# Editing a minibinder against nitrogen regulatory protein P-II

The target is the bacterial nitrogen regulatory protein P-II.

Target sequence: MFLIQAIIRPEKMAEVTDALAEADIQALTKVPVIGRGRQSGLKVGDICYKELPKEMIMTVVEDYMKDDAVQTIIKTARVGEGNRGDGRVFVIPVAESYNIRTGEQDDE

Starting binder: SPELPADIRRYVELLKIVDERGVGALSPDDLADAARVRDKLRSSRSYARALDREMKKNPALIAAHKPLRDQLVAMAQ

Predicted complex (target, then binder):
Amino acid sequence: MFLIQAIIRPEKMAEVTDALAEADIQALTKVPVIGRGRQSGLKVGDICYKELPKEMIMTVVEDYMKDDAVQTIIKTARVGEGNRGDGRVFVIPVAESYNIRTGEQDDE
Amino acid sequence: SPELPADIRRYVELLKIVDERGVGALSPDDLADAARVRDKLRSSRSYARALDREMKKNPALIAAHKPLRDQLVAMAQ
């Protein structure tokens, strides 16, 4: 069981979430975040914005779905063939997961 | 370990057919069974975990799952 955390461009959110739904990944959480990369940032006139708005997607998948989930996000979140600032996907092992309503590790 | 759910056993049988002969070898009744089990896999972690345990016993079935799911998605559109 893996937690997938993807930090993506806000304008890609709808396309990524639609593609994930087609891949049988419907349950997800979206978190607005501020990202600072290694690049020089966004210059507007004489002001350089080093921190940019991004969106974080969080979803939990079983092991057999992990590779497909990661590839789905990468393919739909990138601009063209890939651009600086397209984001990043983290794959994090989940030792335990509990349903708050039932207190059980599995849903019904 | 709990007994393997009958629906997951059926789905694994269908994945073996897809692995050996491709998704085109499935009958309309096979696809209807697969669609019913897919609905449970989408809504139940215990079903998804049961399938994951079977995939670990036979990793070749992982590659068969995506073509079957893609076919079921196409039929639902």

All structures and effects on binding described here were computed, and none has been tested by experiment.

## 1. R38N

The R38N variant was predicted to bind more weakly than the starting design. Arg38, in the binder's second helix, had rested against Asp24 in a target loop and formed a salt bridge with it. With asparagine there, the model could not place the binder reliably. Asparagine is shorter and uncharged, so losing that ion pair is the likely cause.

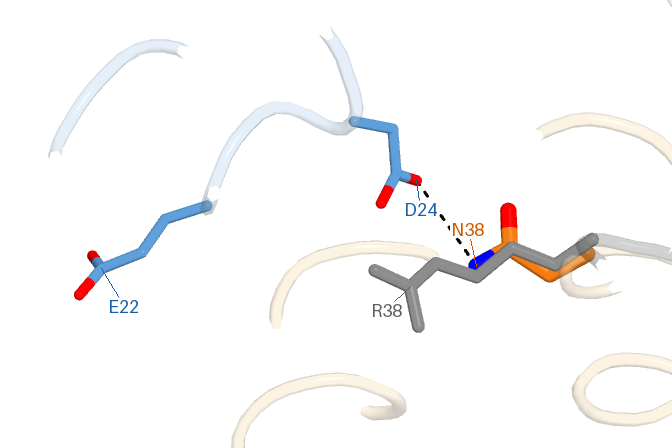
R38N near target Glu22 and Asp24, with the old side chain in gray, the new one in orange and target residues in blue. Dashes in these pictures mark polar contacts in a single prediction; the discussion ignores those that don't recur across predictions.

## 2. R45Y + K66R + R69K

Computed binding went down with R45Y + K66R + R69K, and the binder docked differently. Originally, binder Arg45 in the third helix had touched target Val60, while Lys66 and Arg69 in the fourth helix met target Asp68, Arg69 through a salt bridge.

In the new arrangement, Tyr45 lay against target Arg9, Leu42, Val79 and Asn83, with hydrogen bonds to Glu11 and Asn83. Binder Arg66 and Lys69 ended up near target Ile47. These fresh contacts did not make for a better design, and no single edit could be blamed.

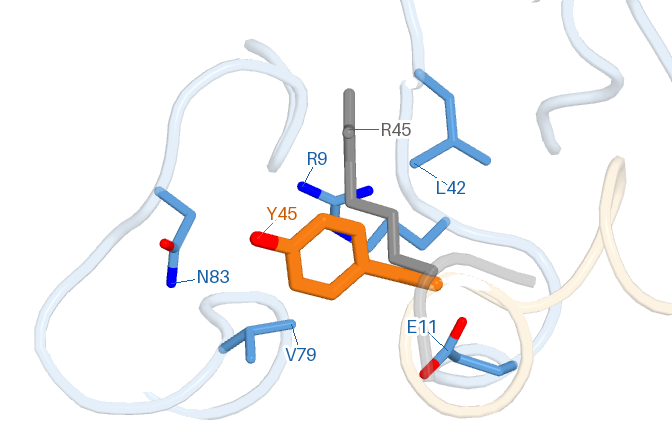
R45Y with target Arg9, Glu11, Leu42, Val79 and Asn83, the old binder overlaid on the new pose.

## 3. R49K

R49K left predicted binding about the same. Arg49, in the binder's third helix, had touched target Met1 and formed salt bridges with Glu62 and Asp106. Lysine still reached both acids but paired only with Asp106. Keeping a positive charge near this acidic patch was apparently enough, and the starting design remained the current lead.

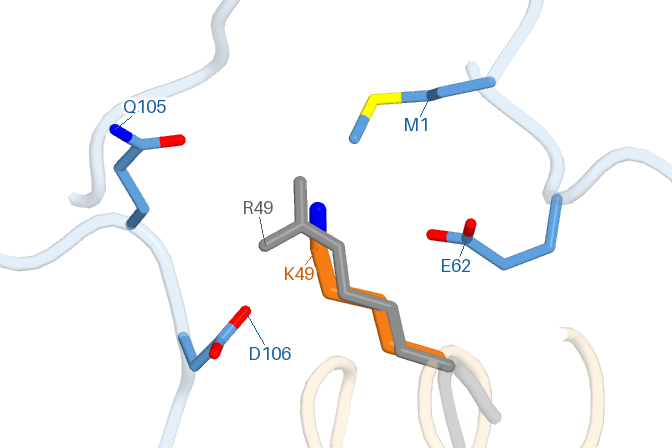
R49K beside target Met1, Glu62, Gln105 and Asp106.

## 4. S46A

The calculation was indifferent to S46A. Binder Ser46, early in the third helix, had only grazed target Asp106, and alanine made no lasting contact. The serine hydroxyl seemed to contribute little in this design. The edit was not kept.

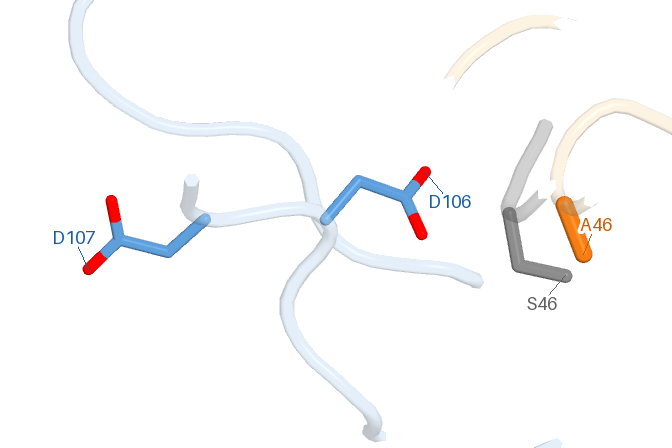
S46A near target Asp106 and Asp107.

## 5. R45Y

R45Y on its own was disfavored by the calculation. Binder Arg45 had lain against target Val60, whereas the tyrosine variant had no dependable docking arrangement. A bulky, rigid ring may fit poorly where a flexible, charged chain had been. This edit could therefore have contributed to the decline in variant 2.

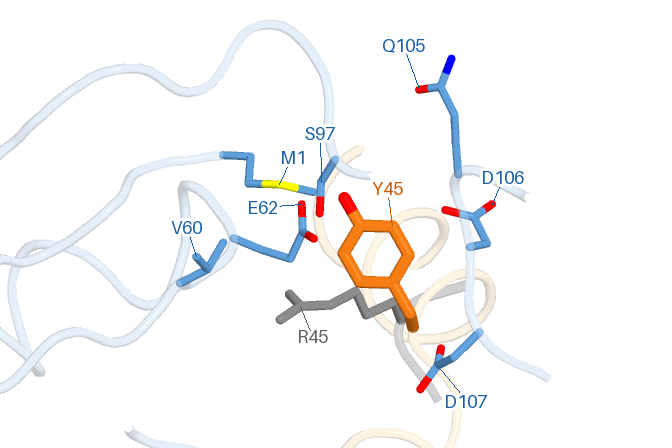
R45Y overlaid on the earlier design's pose, near target Met1, Val60, Glu62, Asp106 and Asp107.

## 6. A48R

With A48R, the binder was predicted to bind more tightly. Ala48, in its third helix, had hardly reached target Glu62 and Tyr64. The longer arginine lay against target Met65, and binder Arg45 picked up a contact with target Met1. Extra reach may have helped, as may added positive charge near an acidic surface, although Arg48 formed no salt bridge. This variant became the current lead.

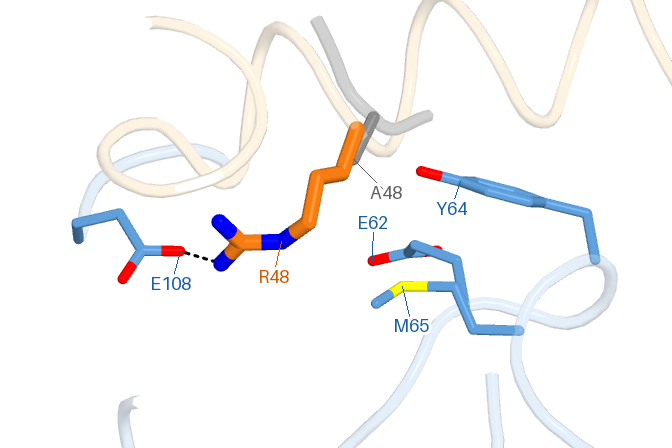
A48R with target Glu62, Tyr64, Met65 and Glu108.

## 7. R45S

R45S made no appreciable difference to computed binding. In the current lead, binder Arg45 touched target Met1 and formed a salt bridge with Glu62, while serine held no persistent contact. Those interactions thus looked dispensable, which suggests that tyrosine's trouble came from its bulk or shape more than from the lost charge. The current lead stayed as it was.

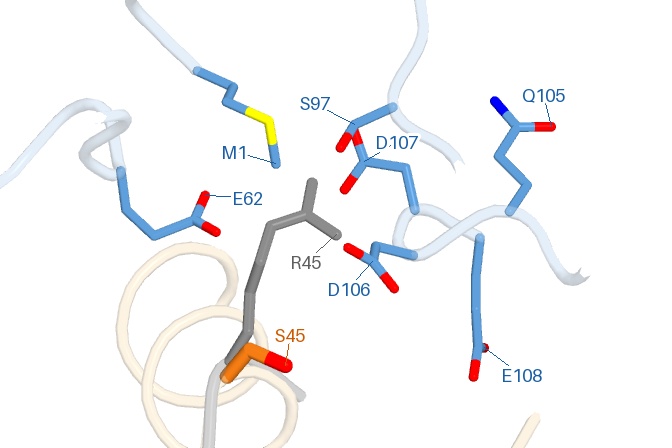
R45S near target Met1, Glu62 and the stretch from Gln105 to Glu108.

## 8. R38M + R48P + R49L

The R38M + R48P + R49L variant was much less likely to bind, by the model. The binder arginines it replaced had all engaged the target: Arg38 paired with Asp24, Arg48 touched Met65, and Arg49 paired with Glu62 and touched Asp106. Without them, no convincing complex emerged.

Each edit removed positive charge facing an acidic surface, and proline could also have distorted the third helix, since it lacks a backbone amide hydrogen. Their separate shares of the loss were unknown.

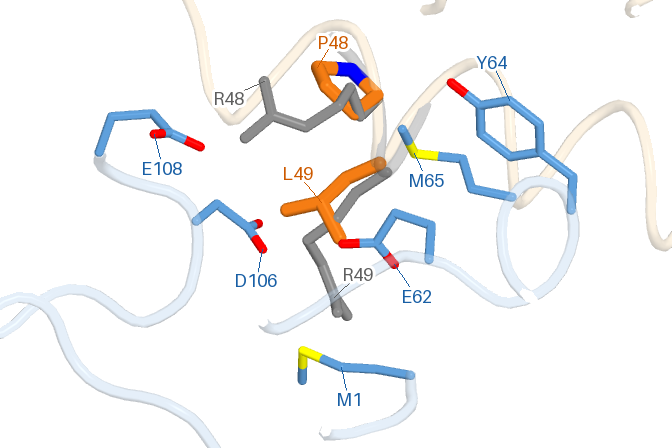
R49L and R48P overlaid on the earlier design's pose, near target Glu62, Tyr64, Met65 and Asp106.

## 9. R49K + H65F + K66R

Computed binding held roughly steady with R49K + H65F + K66R. Binder Lys49 lost the arginine's salt bridge to target Glu62 and only brushed Glu62 and Asp107. In the fourth helix, Phe65 lay against target Tyr64 as histidine had, and Arg66 turned a simple contact with target Asp68 into a salt bridge.

Elsewhere, binder Arg69 gained a hydrogen bond to the backbone of target Ala23, while binder Arg48 let go of target Met65, among other shifts. Gains and losses may have canceled, and the edits were not carried forward.

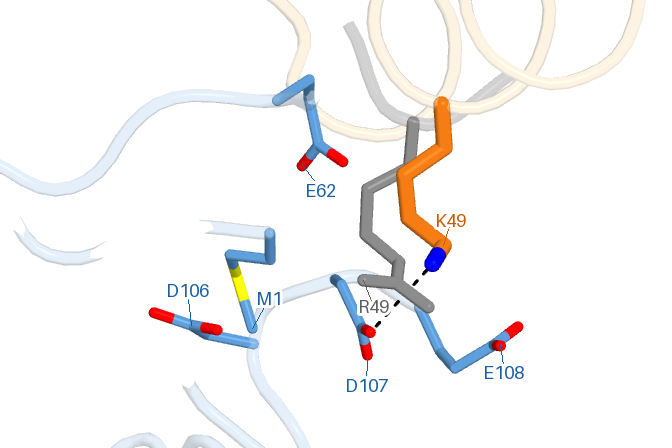
R49K with target Met1, Glu62, Asp106, Asp107 and Glu108.

## 10. M55T

M55T was neither favored nor disfavored by the calculation. Met55, in the binder's third helix, had leaned on the ring of target Tyr64, and the smaller threonine did so too. The contact apparently did not require methionine's length. The current lead kept Met55.

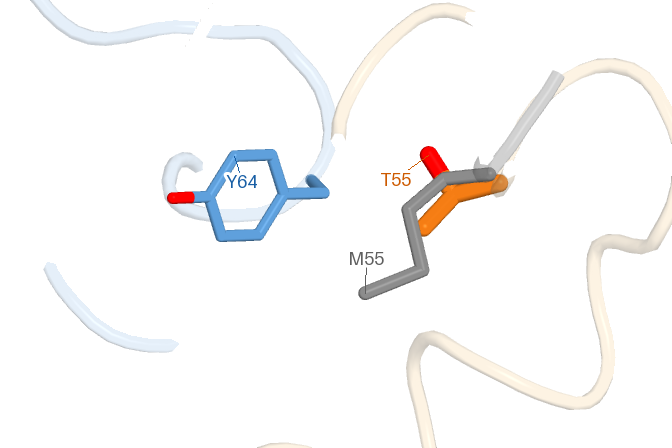
M55T beside target Tyr64.

## 11. R42I

The R42I variant was predicted to bind about as well as the current lead. Arg42, in the binder's second helix, had formed a salt bridge with target Asp24 and hydrogen bonds to Gln26 and the backbone of Ala21. Isoleucine could make none of these, but it still sat against Asp24 and Gln26. Perhaps binder Arg38 was a sufficient charged partner for Asp24. The edit was not adopted.

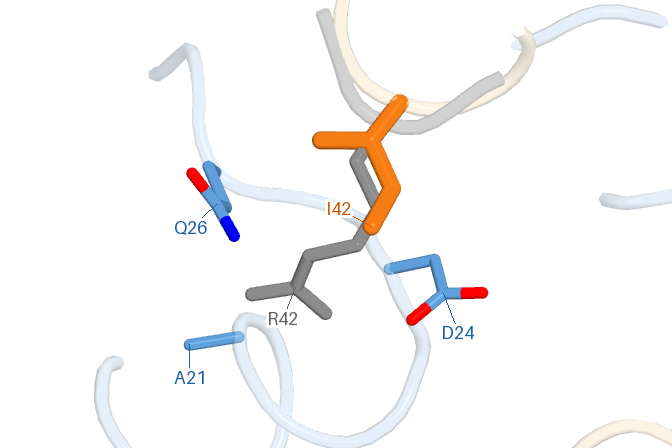
R42I with target Ala21, Asp24 and Gln26.

## 12. D39E + R45S + R49K

Computed binding went up with D39E + R45S + R49K. Binder position 39, in the second helix, made no steady target contact with either acid. Ser45 gave up the arginine's contacts with target Met1 and Glu62, and instead met Asp107 and hydrogen-bonded to its backbone. Lys49 lost the salt bridge to target Glu62 and only skimmed Glu62, Gln105 and Asp106. Binder Arg48 also lost touch with target Met65.

R45S and R49K had each been neutral alone, and D39E was never tried separately, so the gain belonged to the combination. Smaller side chains may have let the target's acidic tail approach the third helix. All three edits entered the current lead.

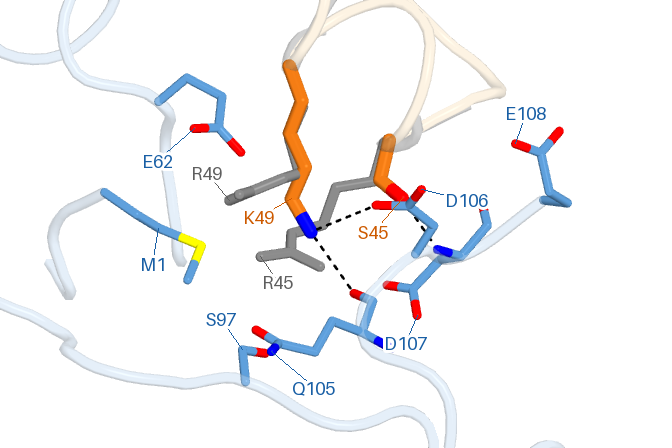
R45S and R49K near target Met1, Glu62 and the stretch from Gln105 to Glu108.

## 13. R38I

R38I was predicted to bind far more weakly. The salt bridge from binder Arg38 to target Asp24 disappeared, isoleucine scarcely reached that residue, and binder Arg42 lost its hydrogen bond to target Gln26. Together with R38N, this suggested that position 38 needs length and positive charge. The same substitution had been tolerated at position 42, so two arginines pairing with one acid need not be equally important.

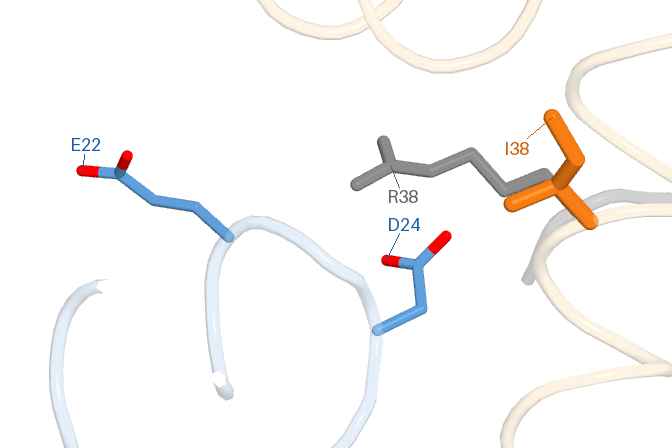
R38I near target Glu22 and Asp24.

## 14. K49R + D52F + V73T

The calculation strongly disfavored K49R + D52F + V73T. Binder Arg49 formed salt bridges with target Asp106 and Asp107, which lysine had not, and position 73 in the fourth helix remained at the fringe of target Glu22.

Binder Asp52, in the third helix, had hydrogen-bonded to the backbone of target Asp63 and Tyr64, despite the like charges of Glu62 and Asp63 nearby. Phenylalanine touched Asp63 and Tyr64 but could not make those bonds. Binder Lys56 also lost its salt bridge to target Asp63, and binder Ser45 its hydrogen bond to the backbone of target Asp107. D52F was the likeliest cause, since a carboxylate can anchor backbone amides, but it was not tested alone.

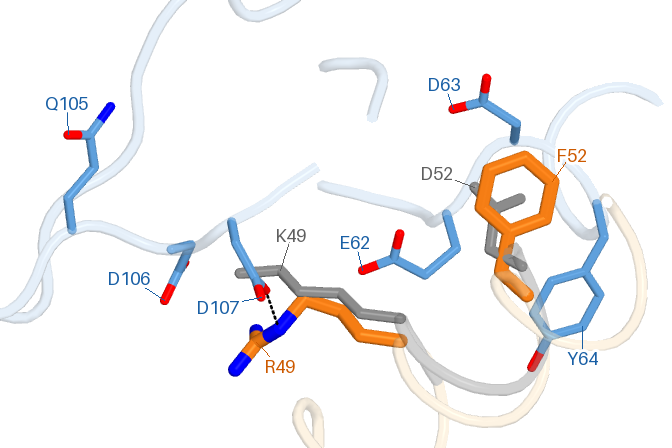
D52F and K49R with target Glu62, Asp63, Tyr64, Asp106 and Asp107.

## 15. R69Y

Computed binding fell sharply with R69Y. Binder Arg69 had lain across target Ala23 and Asp24 while forming a salt bridge with Asp68. Tyrosine touched and hydrogen-bonded to Asp24 but reached neither Ala23 nor Asp68. Binder Lys66 paired with Asp68 instead, and binder Arg42 lost its hydrogen bond to target Gln26. A neutral ring apparently could not replace a charged chain spanning both parts of the site.

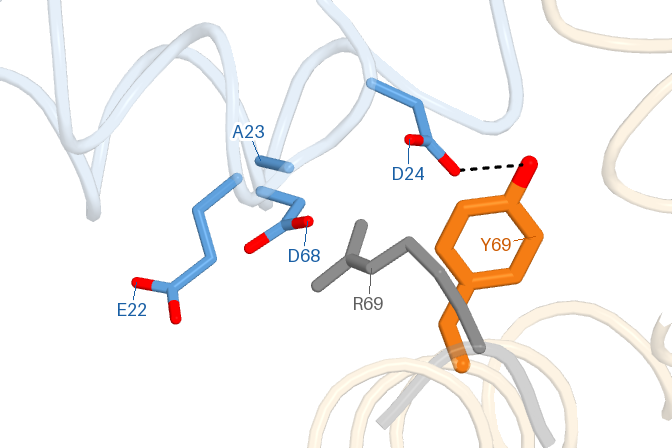
R69Y with target Glu22, Ala23, Asp24 and Asp68.

## 16. A34G

The A34G variant was more likely to bind, by the model, and became the current lead. Neither alanine nor glycine at this position in the binder's second helix made steady contact with the target. Farther along, binder Ser44 gained a contact with target Glu108, and Ser45 a hydrogen bond to target Asp107. Glycine might have let the helices settle differently, but the contacts do not explain how.

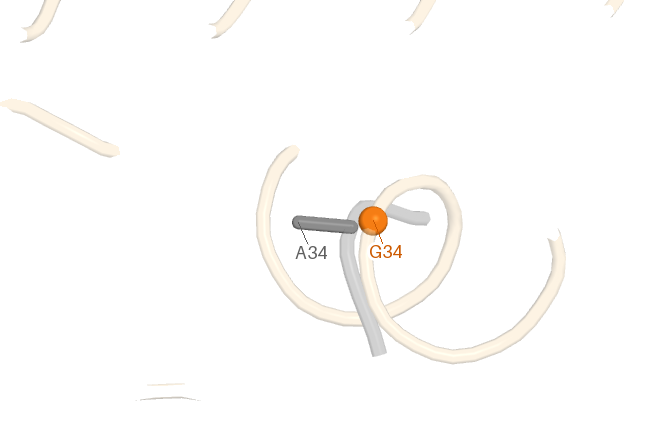
A34G, with no target residue close enough to be drawn.

## What this target wants from a binder

The best design carried A34G + D39E + R45S + A48R + R49K. It was predicted to bind much more tightly than the starting design, with a confidently modeled interface.

Final binder: SPELPADIRRYVELLKIVDERGVGALSPDDLADGARVREKLRSSSSYRKALDREMKKNPALIAAHKPLRDQLVAMAQ

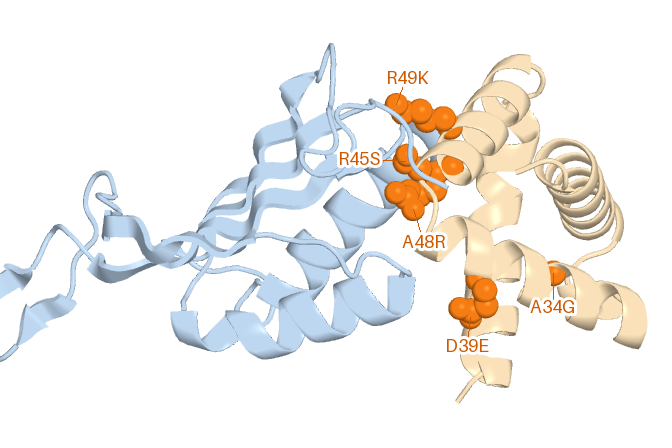
The whole final complex, with the target in pale blue, the binder in pale orange and side chains that differ from the start as orange spheres.

The predictions favor long, positive side chains facing this acidic site, above all binder Arg38 at target Asp24 and binder Arg69 across target Ala23, Asp24 and Asp68. Binder Arg42 and Lys56 added salt bridges to target Asp24 and Asp63, though position 42 also accepted isoleucine.

Around target Tyr64, the modeled interface used nonpolar or ring side chains at binder positions 51, 55 and 65, with some latitude at the last two. Binder Asp52 looks worth keeping for its hydrogen bonds to the target backbone, despite the neighboring acids.

At the target's tail, the best design placed small, polar Ser44, Ser45 and Ser46 in hydrogen-bonding contact with Asp107, and paired binder Lys49 with Asp106. Arginine at binder position 48 and glycine at 34 were each favored, although neither had a steady target contact in the final complex.

The predictions argue against neutral replacements at binder positions 38 and 69 and against tyrosine at 45. Proline at 48 and phenylalanine at 52 are also suspect, though each was seen only alongside other edits.